The target is bifunctional (p)ppGpp synthetase/guanosine-3',5'-bis(diphosphate) 3'-pyrophosphohydrolase.

Target sequence: MGPESARAFAIRKHGEQRYDEHPYEHHLSQVVEILQSWTDDPDLLAAAWLHDTIEDTDTSRDDLMRLFGKRVAGLVWAVTAEGENRADKMSAIYRKIAENPDAALVKLADRVANVEAASPGSRHLERYLGEHEGFAKAIRPYVPADAWTRMEAAYQPGSPLV

Starting nanobody (VHH), numbered sequentially along the chain: DVQLVESGGGLVQAGGSLRLSCAASGFTFIKSEMYWGRQAPGKGREWVSGIGGSSGILAYASSVKGRFTISRDNAKNTLYLQMNNLKPEDTALYYCARSRISPKGGEWTVTYHWGQGTQVTVSS

Structure prediction before any mutation:
Amino acid sequence: MGPESARAFAIRKHGEQRYDEHPYEHHLSQVVEILQSWTDDPDLLAAAWLHDTIEDTDTSRDDLMRLFGKRVAGLVWAVTAEGENRADKMSAIYRKIAENPDAALVKLADRVANVEAASPGSRHLERYLGEHEGFAKAIRPYVPADAWTRMEAAYQPGSPLV
Amino acid sequence: DVQLVESGGGLVQAGGSLRLSCAASGFTFIKSEMYWGRQAPGKGREWVSGIGGSSGILAYASSVKGRFTISRDNAKNTLYLQMNNLKPEDTALYYCARSRISPKGGEWTVTYHWGQGTQVTVSS
């Protein structure tokens, strides 16, 4: 099943979940739009739609493998948080991405979307800024310079929202 | 087929200005990051500036920052480069580009589509 089916599945699974004042689909579409600006790979686009389904819904990795195939399920799993605190969750994601490097581009698009959506001076933006050195160390080796330039631009004052 | 056609180049005195245009077709323009590059005589290609799919400016090369402005008109499928305070070292063939990233299990293949370019010559 392709990206359109992944979108429909994610909308159903996230249900009434919100991202600030928007339906969760809005956040997912921003991640997909950023990723589409870099690649045509349908499995990466599907994974971007699905990237929070294991973490935030009753969706299992086996569900994704059955519906979308092994590669999509693996990509989503690589970007799924594990652990008791933020530091452990990020370390687990970085380890899984090192083992499945194609997932780095999905995680990069997700971080770009979150940073671009964050209000200046917000607690979320402060957290992302504090994480950036570790994020760069873990993700930069697995993504091309063109995509990384978008990540650096997202932190610049006055950057337009995508 | 992807087509990128640059225009707006020419001969200009140092300190002057030019505006380059790049007409794009054969792909969904608004969904693509777009770039300007240049190639001076006897040198390799140099990345100049990039802009995101929905008009987010990405970056400028340090040699042009503060003097050049990248922009796009998504309704006209056109990319622009406004060049101010031109210097002789800006003399080059200027071309626009579109890239696509293909995963390769930890290594990426990046495919570029380049225009033919438009010549900018800055006299002292």
């Amino acid at each position: 099943m392709g990206p359109e089916s992944a979108r429909a599945f994610a909308i159903r699974k996230h249900g009434e979940q919100r991202y600030d004042e928007h339906p969760y689909e809005h956040h997912l579409s921003q991640v997909v739009e950023i990723l589409q600006s870099w690649t045509d790979d349908p499995d990466l686009l599907a994974a971007a739609w699905l990237h929070d389904t294991i973490e935030d819904t009753d969706t299992s990795r086996d569900d994704l493998m059955r519906l979308f195939g092994k590669r999509v399920a693996g990509l989503v799993w690589a970007v799924t948080a594990e652990g008791e605190n933020r530091a452990d969750k990020m370390s687990a994601i970085y380890r899984k991405i090192a083992e499945n490097p194609d997932a780095a581009l999905v995680k990069l698009a997700d971080r770009v979307a979150n940073v671009e959506a964050a209000s200046p001076g917000s607690r979320h933006l402060e957290r992302y800024l504090g994480e950036h050195e570790g994020f760069a160390k873990a993700i930069r080796p697995y993504v091309p310079a063109d995509a990384w330039t978008r990540m650096e631009a997202a932190y610049q004052p006055g950057s337009p929202l995508v | 087929d992807v087509q990128l056609v640059e225009s707006g180049g020419g001969l200009v005195q140092a300190g002057g200005s030019l505006r380059l245009s790049c007409a794009a077709s054969g792909f969904t323009f608004i969904k693509s990051e777009m770039y300007w590059g240049r190639q001076a005589p006897g040198k390799g290609r140099e990345w100049v500036s990039g802009i995101g799919g929905s008009s987010g400016i990405l970056a400028y090369a340090s040699s042009v920052k503060g003097r050049f402005t990248i922009s796009r008109d998504n309704a006209k499928n056109t990319l622009y480069l406004q060049m101010n305070n031109l210097k002789p070292e800006d003399t080059a063939l200027y071309y626009c580009a579109r890239s696509r990233i293909s995963p390769k299990g930890g290594e990426w293949t990046v495919t570029y589509h380049w225009g033919q370019g438009t010549q900018v010559t800055v006299s002292s």

Every structure and every effect on binding described here is predicted by computation, and none has been measured.

## Mutant 1: K31→T

K31, in the binder's CDR1, only grazes target Q36 and S37. Replacing it with threonine has a negative predicted effect, so the starting design remains the baseline. The mutant cannot be placed reliably on the target, which the faint contacts of the lysine do not readily explain.

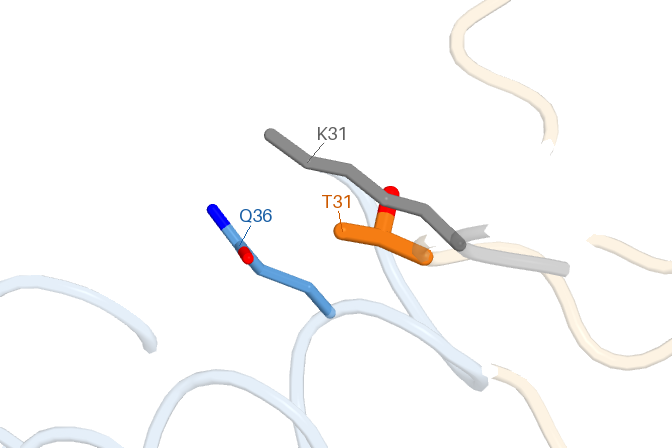
K31→T beside target Q36, with the old side chain gray, the new one orange and target residues blue. Only one of the repeated predictions is pictured each time, with dashes for its possible hydrogen bonds; the text counts only contacts that most of the models share.

## Mutant 2: Y35→L, S54→E, Y112→D

Each CDR receives one mutation. Binder Y35 (CDR1) rests against target D146, Y112 (CDR3) hydrogen-bonds to the same aspartate, and S54 (CDR2) has no consistent partner. Predicted affinity is much lower, and no dependable binding mode emerges. Removing both tyrosines while placing a negative charge near D146 is a plausible cause, although the three effects cannot be separated.

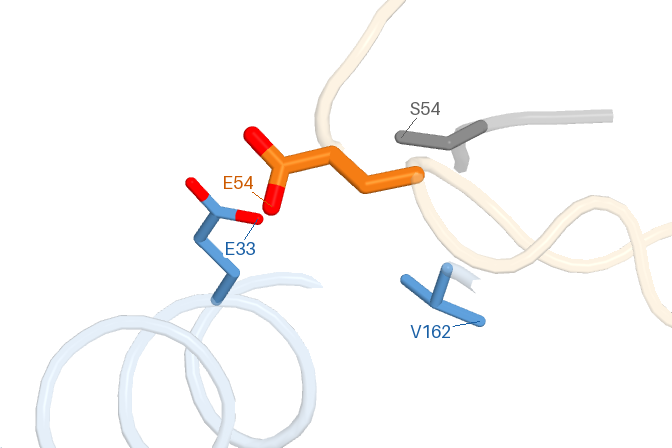
S54→E overlaid on the baseline pose, with target E33 and V162.

## Mutant 3: S99→F

Phenylalanine replaces the binder's S99, a CDR3 residue in marginal contact with target D146. The result is a poorer predicted binder whose position on the target is uncertain. A bulky nonpolar ring probably suits the space beside a carboxylate less well than a small hydroxyl group does.

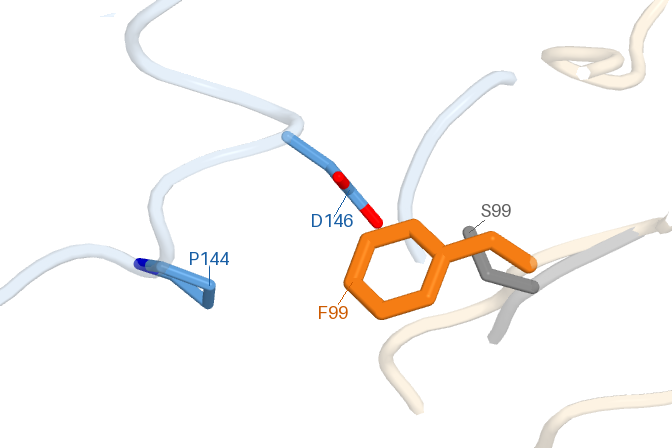
S99→F on the baseline pose, near target P144 and D146.

## Mutant 4: E33→Y

The binder's E33 (CDR1), changed here to tyrosine, lies against target S37 and W38, hydrogen-bonds to W38 and forms a salt bridge with R150. The predicted effect is strongly negative. No well-defined complex is obtained, possibly because the larger, uncharged ring cannot reproduce the polar contacts of the glutamate.

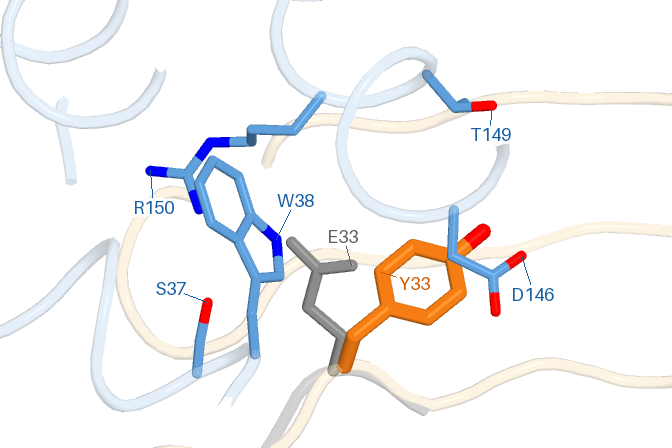
E33→Y on the baseline pose, among target S37, W38, D146 and R150.

## Mutant 5: G105→L

This mutation adds a leucine side chain to binder G105 (CDR3), whose backbone hydrogen-bonds to target D102. Predicted affinity is far lower, and the bound arrangement is unresolved. Glycine takes little room and allows unusual backbone angles, either of which the loop may need to approach D102.

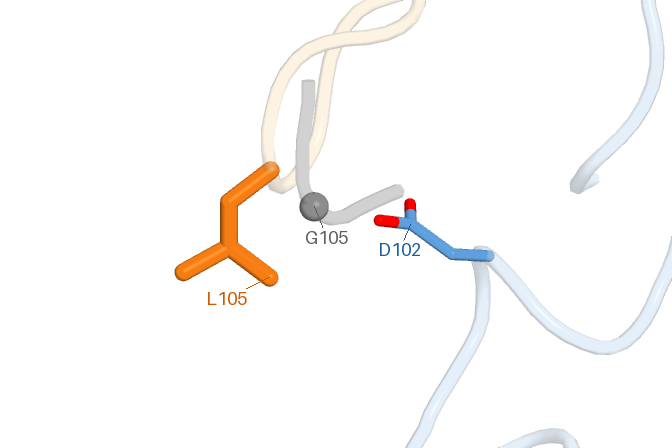
G105→L on the baseline pose, next to target D102.

## Mutant 6: R100→T

In the binder's CDR3, R100 hydrogen-bonds to the backbone of target Q36 and S37, leans on W38 and pairs with the charge of D40. Threonine in its place gives a much poorer predicted binder, without a convincing placement. The short, neutral side chain presumably cannot span this stretch of the target or complement its aspartate.

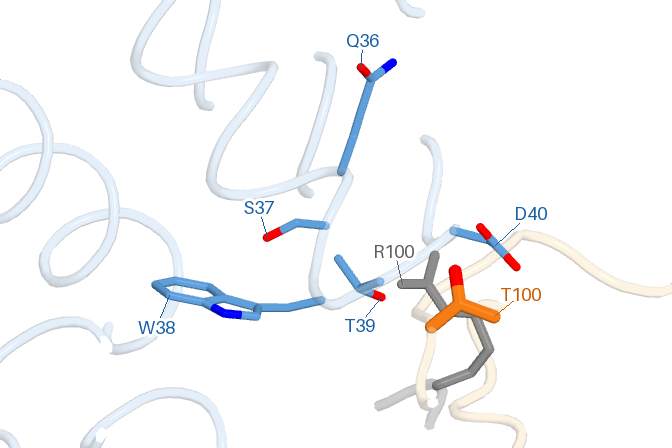
R100→T on the baseline pose, along target Q36 to D40.

## Mutant 7: Y35→R

Binder Y35, the CDR1 residue resting against target D146, becomes arginine. The predicted effect is positive, and R35 is carried forward in the new baseline. The arginine stays against D146 and adds a hydrogen bond to its backbone. That bond, together with a positive charge near an acidic residue, probably accounts for the gain.

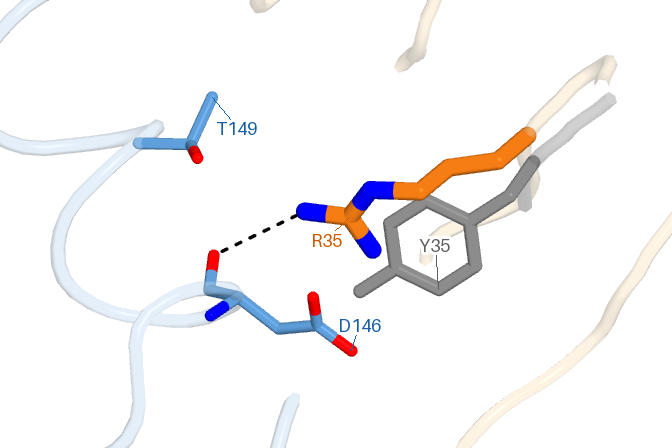
Y35→R with target D146 and T149.

## Mutant 8: G106→I

Isoleucine replaces binder G106 (CDR3), which lightly brushes target P101, D102, P141 and Y142. The mutant has much lower predicted affinity and no clear binding mode. A branched side chain may crowd this part of the target or restrict the turn of the loop.

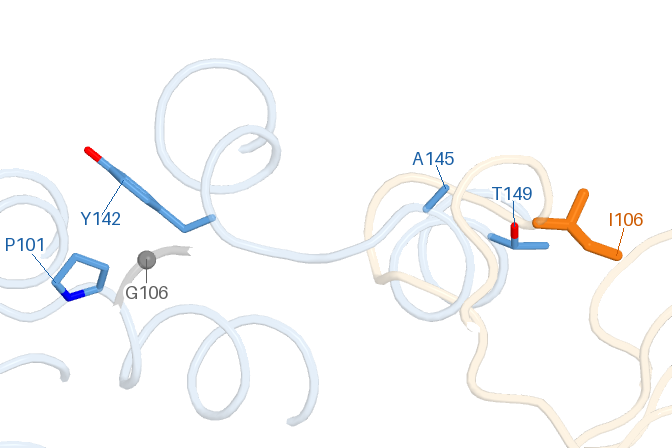
G106→I on the baseline pose, with target P101, Y142, A145 and T149.

## Mutant 9: W108→L

The binder's W108 (CDR3) covers target L44, L105, Y142, V143 and P144 and hydrogen-bonds to the Y142 backbone. Changing it to leucine has a large negative predicted effect, leaving the complex poorly defined. Although leucine is hydrophobic, it probably lacks the broad, flat face needed to cover this patch.

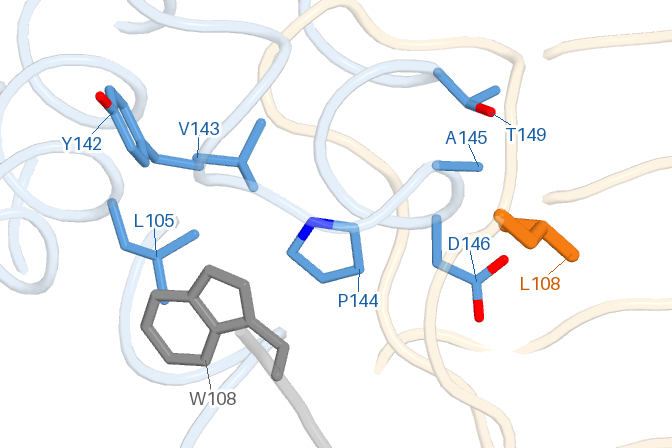
W108→L on the baseline pose, with target L105, Y142, V143 and P144.

## Mutant 10: P103→V

Valine takes the place of binder P103 (CDR3), which sits against target D41 and D102. Predicted affinity is much higher, and V103 joins R35 in the baseline.

The valine contacts target L44 and D102, and its backbone hydrogen-bonds to R71. Nearby, binder I101 gains contact with target L105, while binder W108 loses both that contact and its hydrogen bond to target Y142. Removing the proline ring frees the backbone, which may let the loop settle with a compact hydrophobic group against L44.

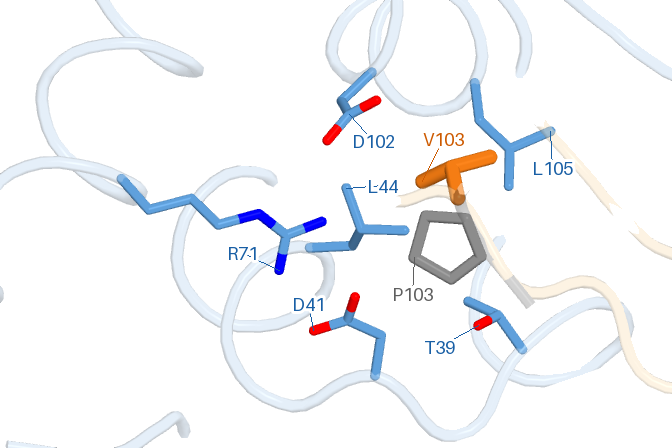
P103→V among target D41, L44, R71, D102 and L105.

## Mutant 11: E33→D

Aspartate shortens binder E33 by one methylene group. In the current baseline, the glutamate touches target S37 and W38, with a main-chain hydrogen bond to S37 and another hydrogen bond to W38. The mutant is a far poorer predicted binder and has no reliable orientation. Since the charge is unchanged, reach and geometry appear to matter here.

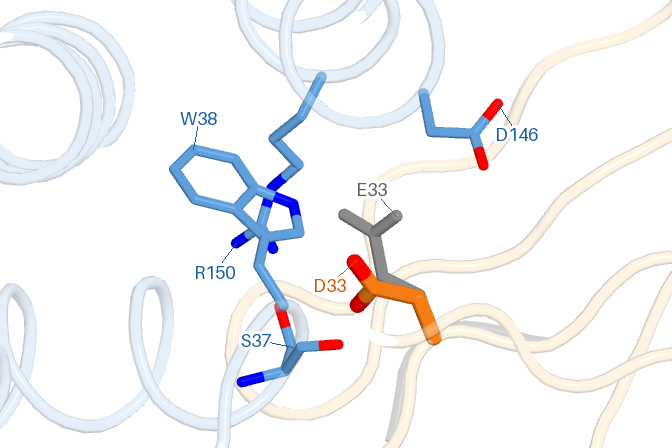
E33→D on the baseline pose, with target S37, W38, D146 and R150.

## Mutant 12: S54→V, R100→V, I101→L

Binder S54 (CDR2) only skims target V162. In CDR3, R100 runs along target Q36 to T39 and forms a salt bridge with D40. I101 lies against target W38, L105 and P144, with backbone hydrogen bonds to W38 and T39.

The combined predicted effect is strongly negative, and the new contacts cannot be assigned. Losing the arginine could be sufficient, as R100→T suggests, but the individual contributions are unknown.

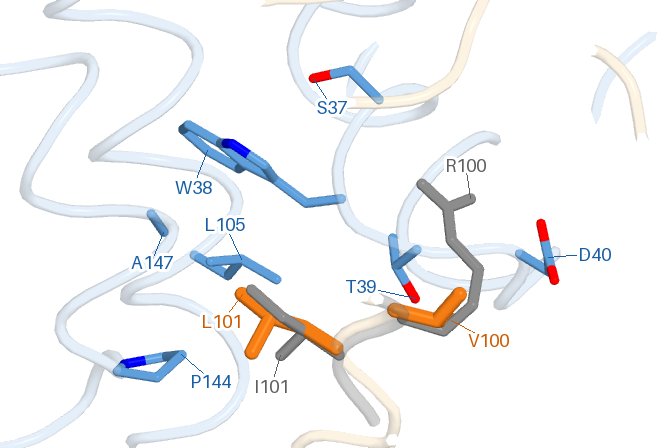
I101→L and R100→V on the baseline pose, with target W38, T39, D40, L105 and P144.

## Mutant 13: L58→T

L58, in the binder's CDR2, lies against target R150. With threonine there, predicted affinity is much lower. The new residue makes only glancing contact with target A153, S159, P160 and L161. Binder I57 picks up target E116, but binder E33 no longer rests on W38, and R35 loses its hydrogen bond to the D146 backbone. Leucine may steady this side of the interface by covering the aliphatic part of R150.

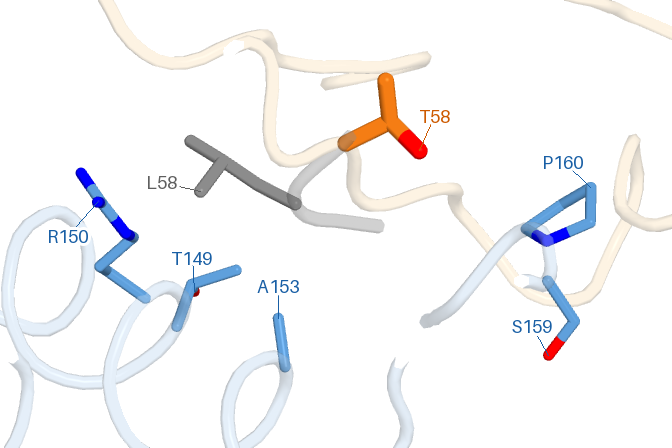
L58→T with target R150, A153, S159 and P160.

## Mutant 14: S32→K, G52→A, W108→Y

Binder S32 (CDR1) is in slight contact with target S37, G52 (CDR2) has no stable partner, and W108 (CDR3) covers target Y142, V143 and P144. The triple mutant is a better predicted binder, and all three mutations enter the baseline.

K32 hydrogen-bonds to the backbone of target Q36, rests on S37 and forms a salt bridge with D40. A52 just reaches target R150, and Y108 keeps the partners of the tryptophan. Binder E33 loses its main-chain bond to S37, and R100 its bonds to the Q36 and S37 backbone. The lysine's contacts may outweigh these losses, but its contribution is not isolated.

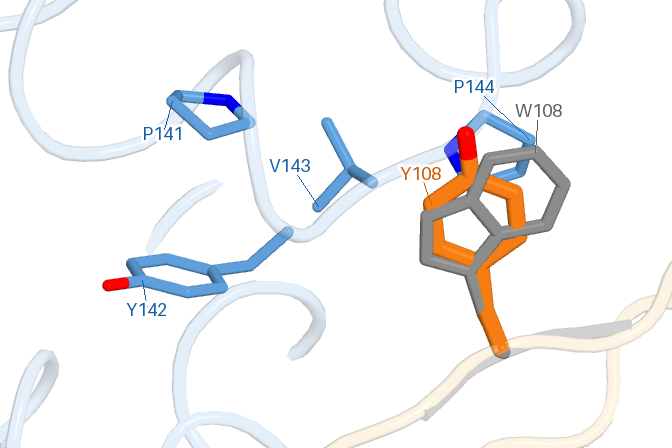
W108→Y against target P141 to P144.

## Mutant 15: V103→L

Leucine lengthens binder V103, which touches target L44 and D102 and makes a backbone hydrogen bond to R71. The predicted effect is negative and large, with no trustworthy model of the complex. The site accommodates proline and valine, so it may simply be too tight for leucine.

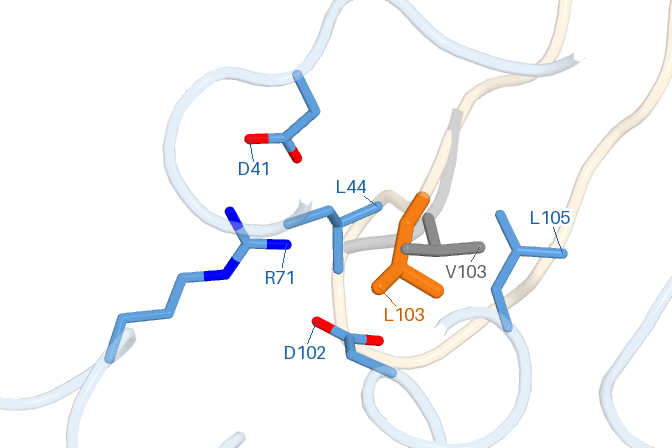
V103→L on the baseline pose, among target D41, L44, R71 and D102.

## Mutant 16: Y108→W

Binder Y108, lying over target Y142, V143 and P144, reverts to tryptophan. Predicted affinity is essentially unchanged, and the baseline keeps tyrosine. Tryptophan covers the same residues, while binder I101 gains contact with target A147. Either aromatic ring appears adequate, which suggests that the gain in mutant 14 comes from S32→K, G52→A or both.

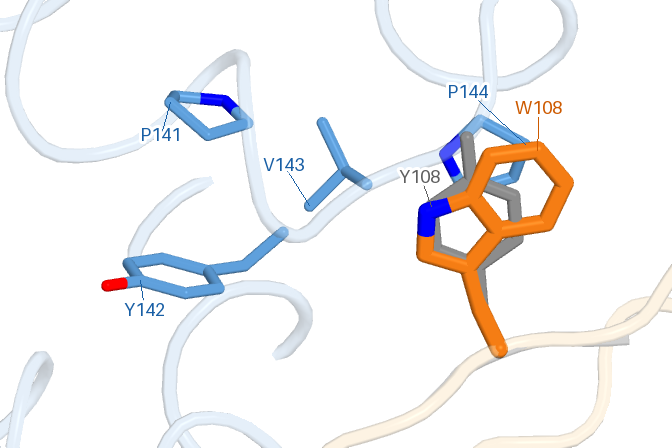
Y108→W against target P141 to P144.

## Mutant 17: I57→W, V103→F, G106→Y

Three binder positions become aromatic. I57 (CDR2) grazes target A153, V103 (CDR3) contacts target L44, R71 and D102, and the backbone of G106 (CDR3) now hydrogen-bonds to D102. This is a much poorer predicted binder, with no settled position on the target. Crowding in CDR3 would agree with V103→L and G106→I, while the effect of I57→W remains unknown.

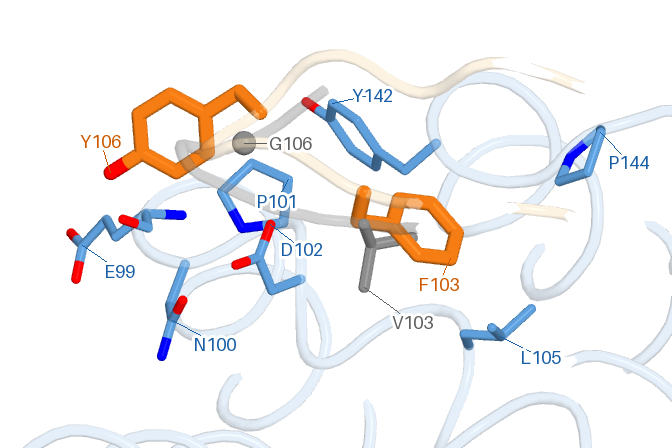
V103→F and G106→Y on the baseline pose, with target P101, D102, L105 and Y142.

## Mutant 18: R35→Y

Binder R35, which lies against target D146 and hydrogen-bonds to its backbone, returns to tyrosine. Predicted affinity is far lower, so arginine is retained. The tyrosine still touches D146 but lacks the hydrogen bond. As in mutant 7, a long, positively charged donor appears to suit this site better than a neutral ring.

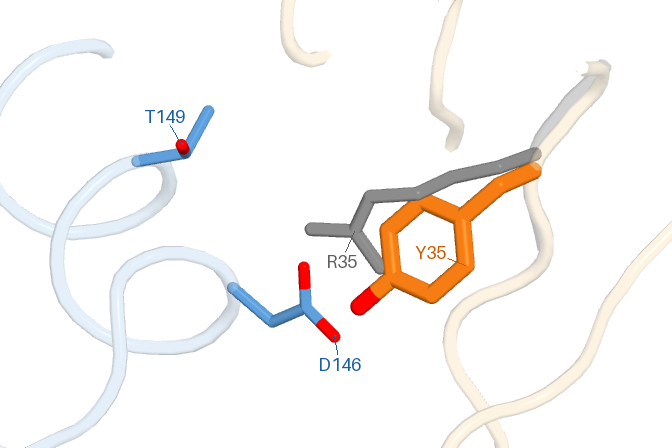
R35→Y with target D146 and T149.

## Final design and target preferences

Mutant 14 is the best design overall and a much better predicted binder than the starting nanobody. It carries S32→K, Y35→R, G52→A, P103→V and W108→Y.

Final sequence: DVQLVESGGGLVQAGGSLRLSCAASGFTFIKKEMRWGRQAPGKGREWVSGIAGSSGILAYASSVKGRFTISRDNAKNTLYLQMNNLKPEDTALYYCARSRISVKGGEYTVTYHWGQGTQVTVSS

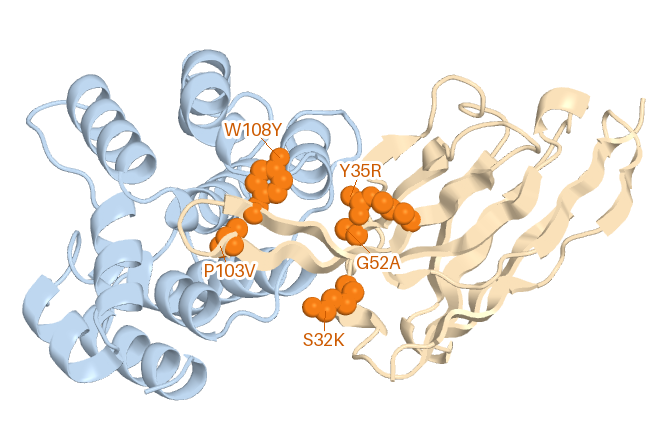
The final complex, with the target pale blue, the binder pale orange and side chains that differ from the start as orange spheres.

The predictions favor long, charged side chains in the binder's CDR1. Arginine at 35 engages target D146, which also takes hydrogen bonds from binder S99 and Y112. Glutamate at 33 reaches target W38 and R150, and leucine at 58 in CDR2 lies against the same arginine. Binder K32 and R98 both pair with target D40, although neither is tested alone. Arginine at 100 is favored over threonine in the starting design, but it is not among the main contacts of the final model.

In CDR3, the predictions favor closely fitted hydrophobic groups and an unobstructed backbone. Binder I101 lies against target W38 and P144 and makes backbone hydrogen bonds to W38 and T39. A compact valine at 103 fits beside target L44, and tyrosine or tryptophan at 108 covers target Y142 to P144, with binder V110 alongside. Glycines at 105 and 106 present their backbone to target D102.

In the binder, the predictions argue against bulky residues at 99, 105 and 106, enlarging V103, and replacing the aromatic ring at 108 with leucine. They also disfavor aspartate or tyrosine at 33, tyrosine at 35, and threonine at 31, 58 or 100.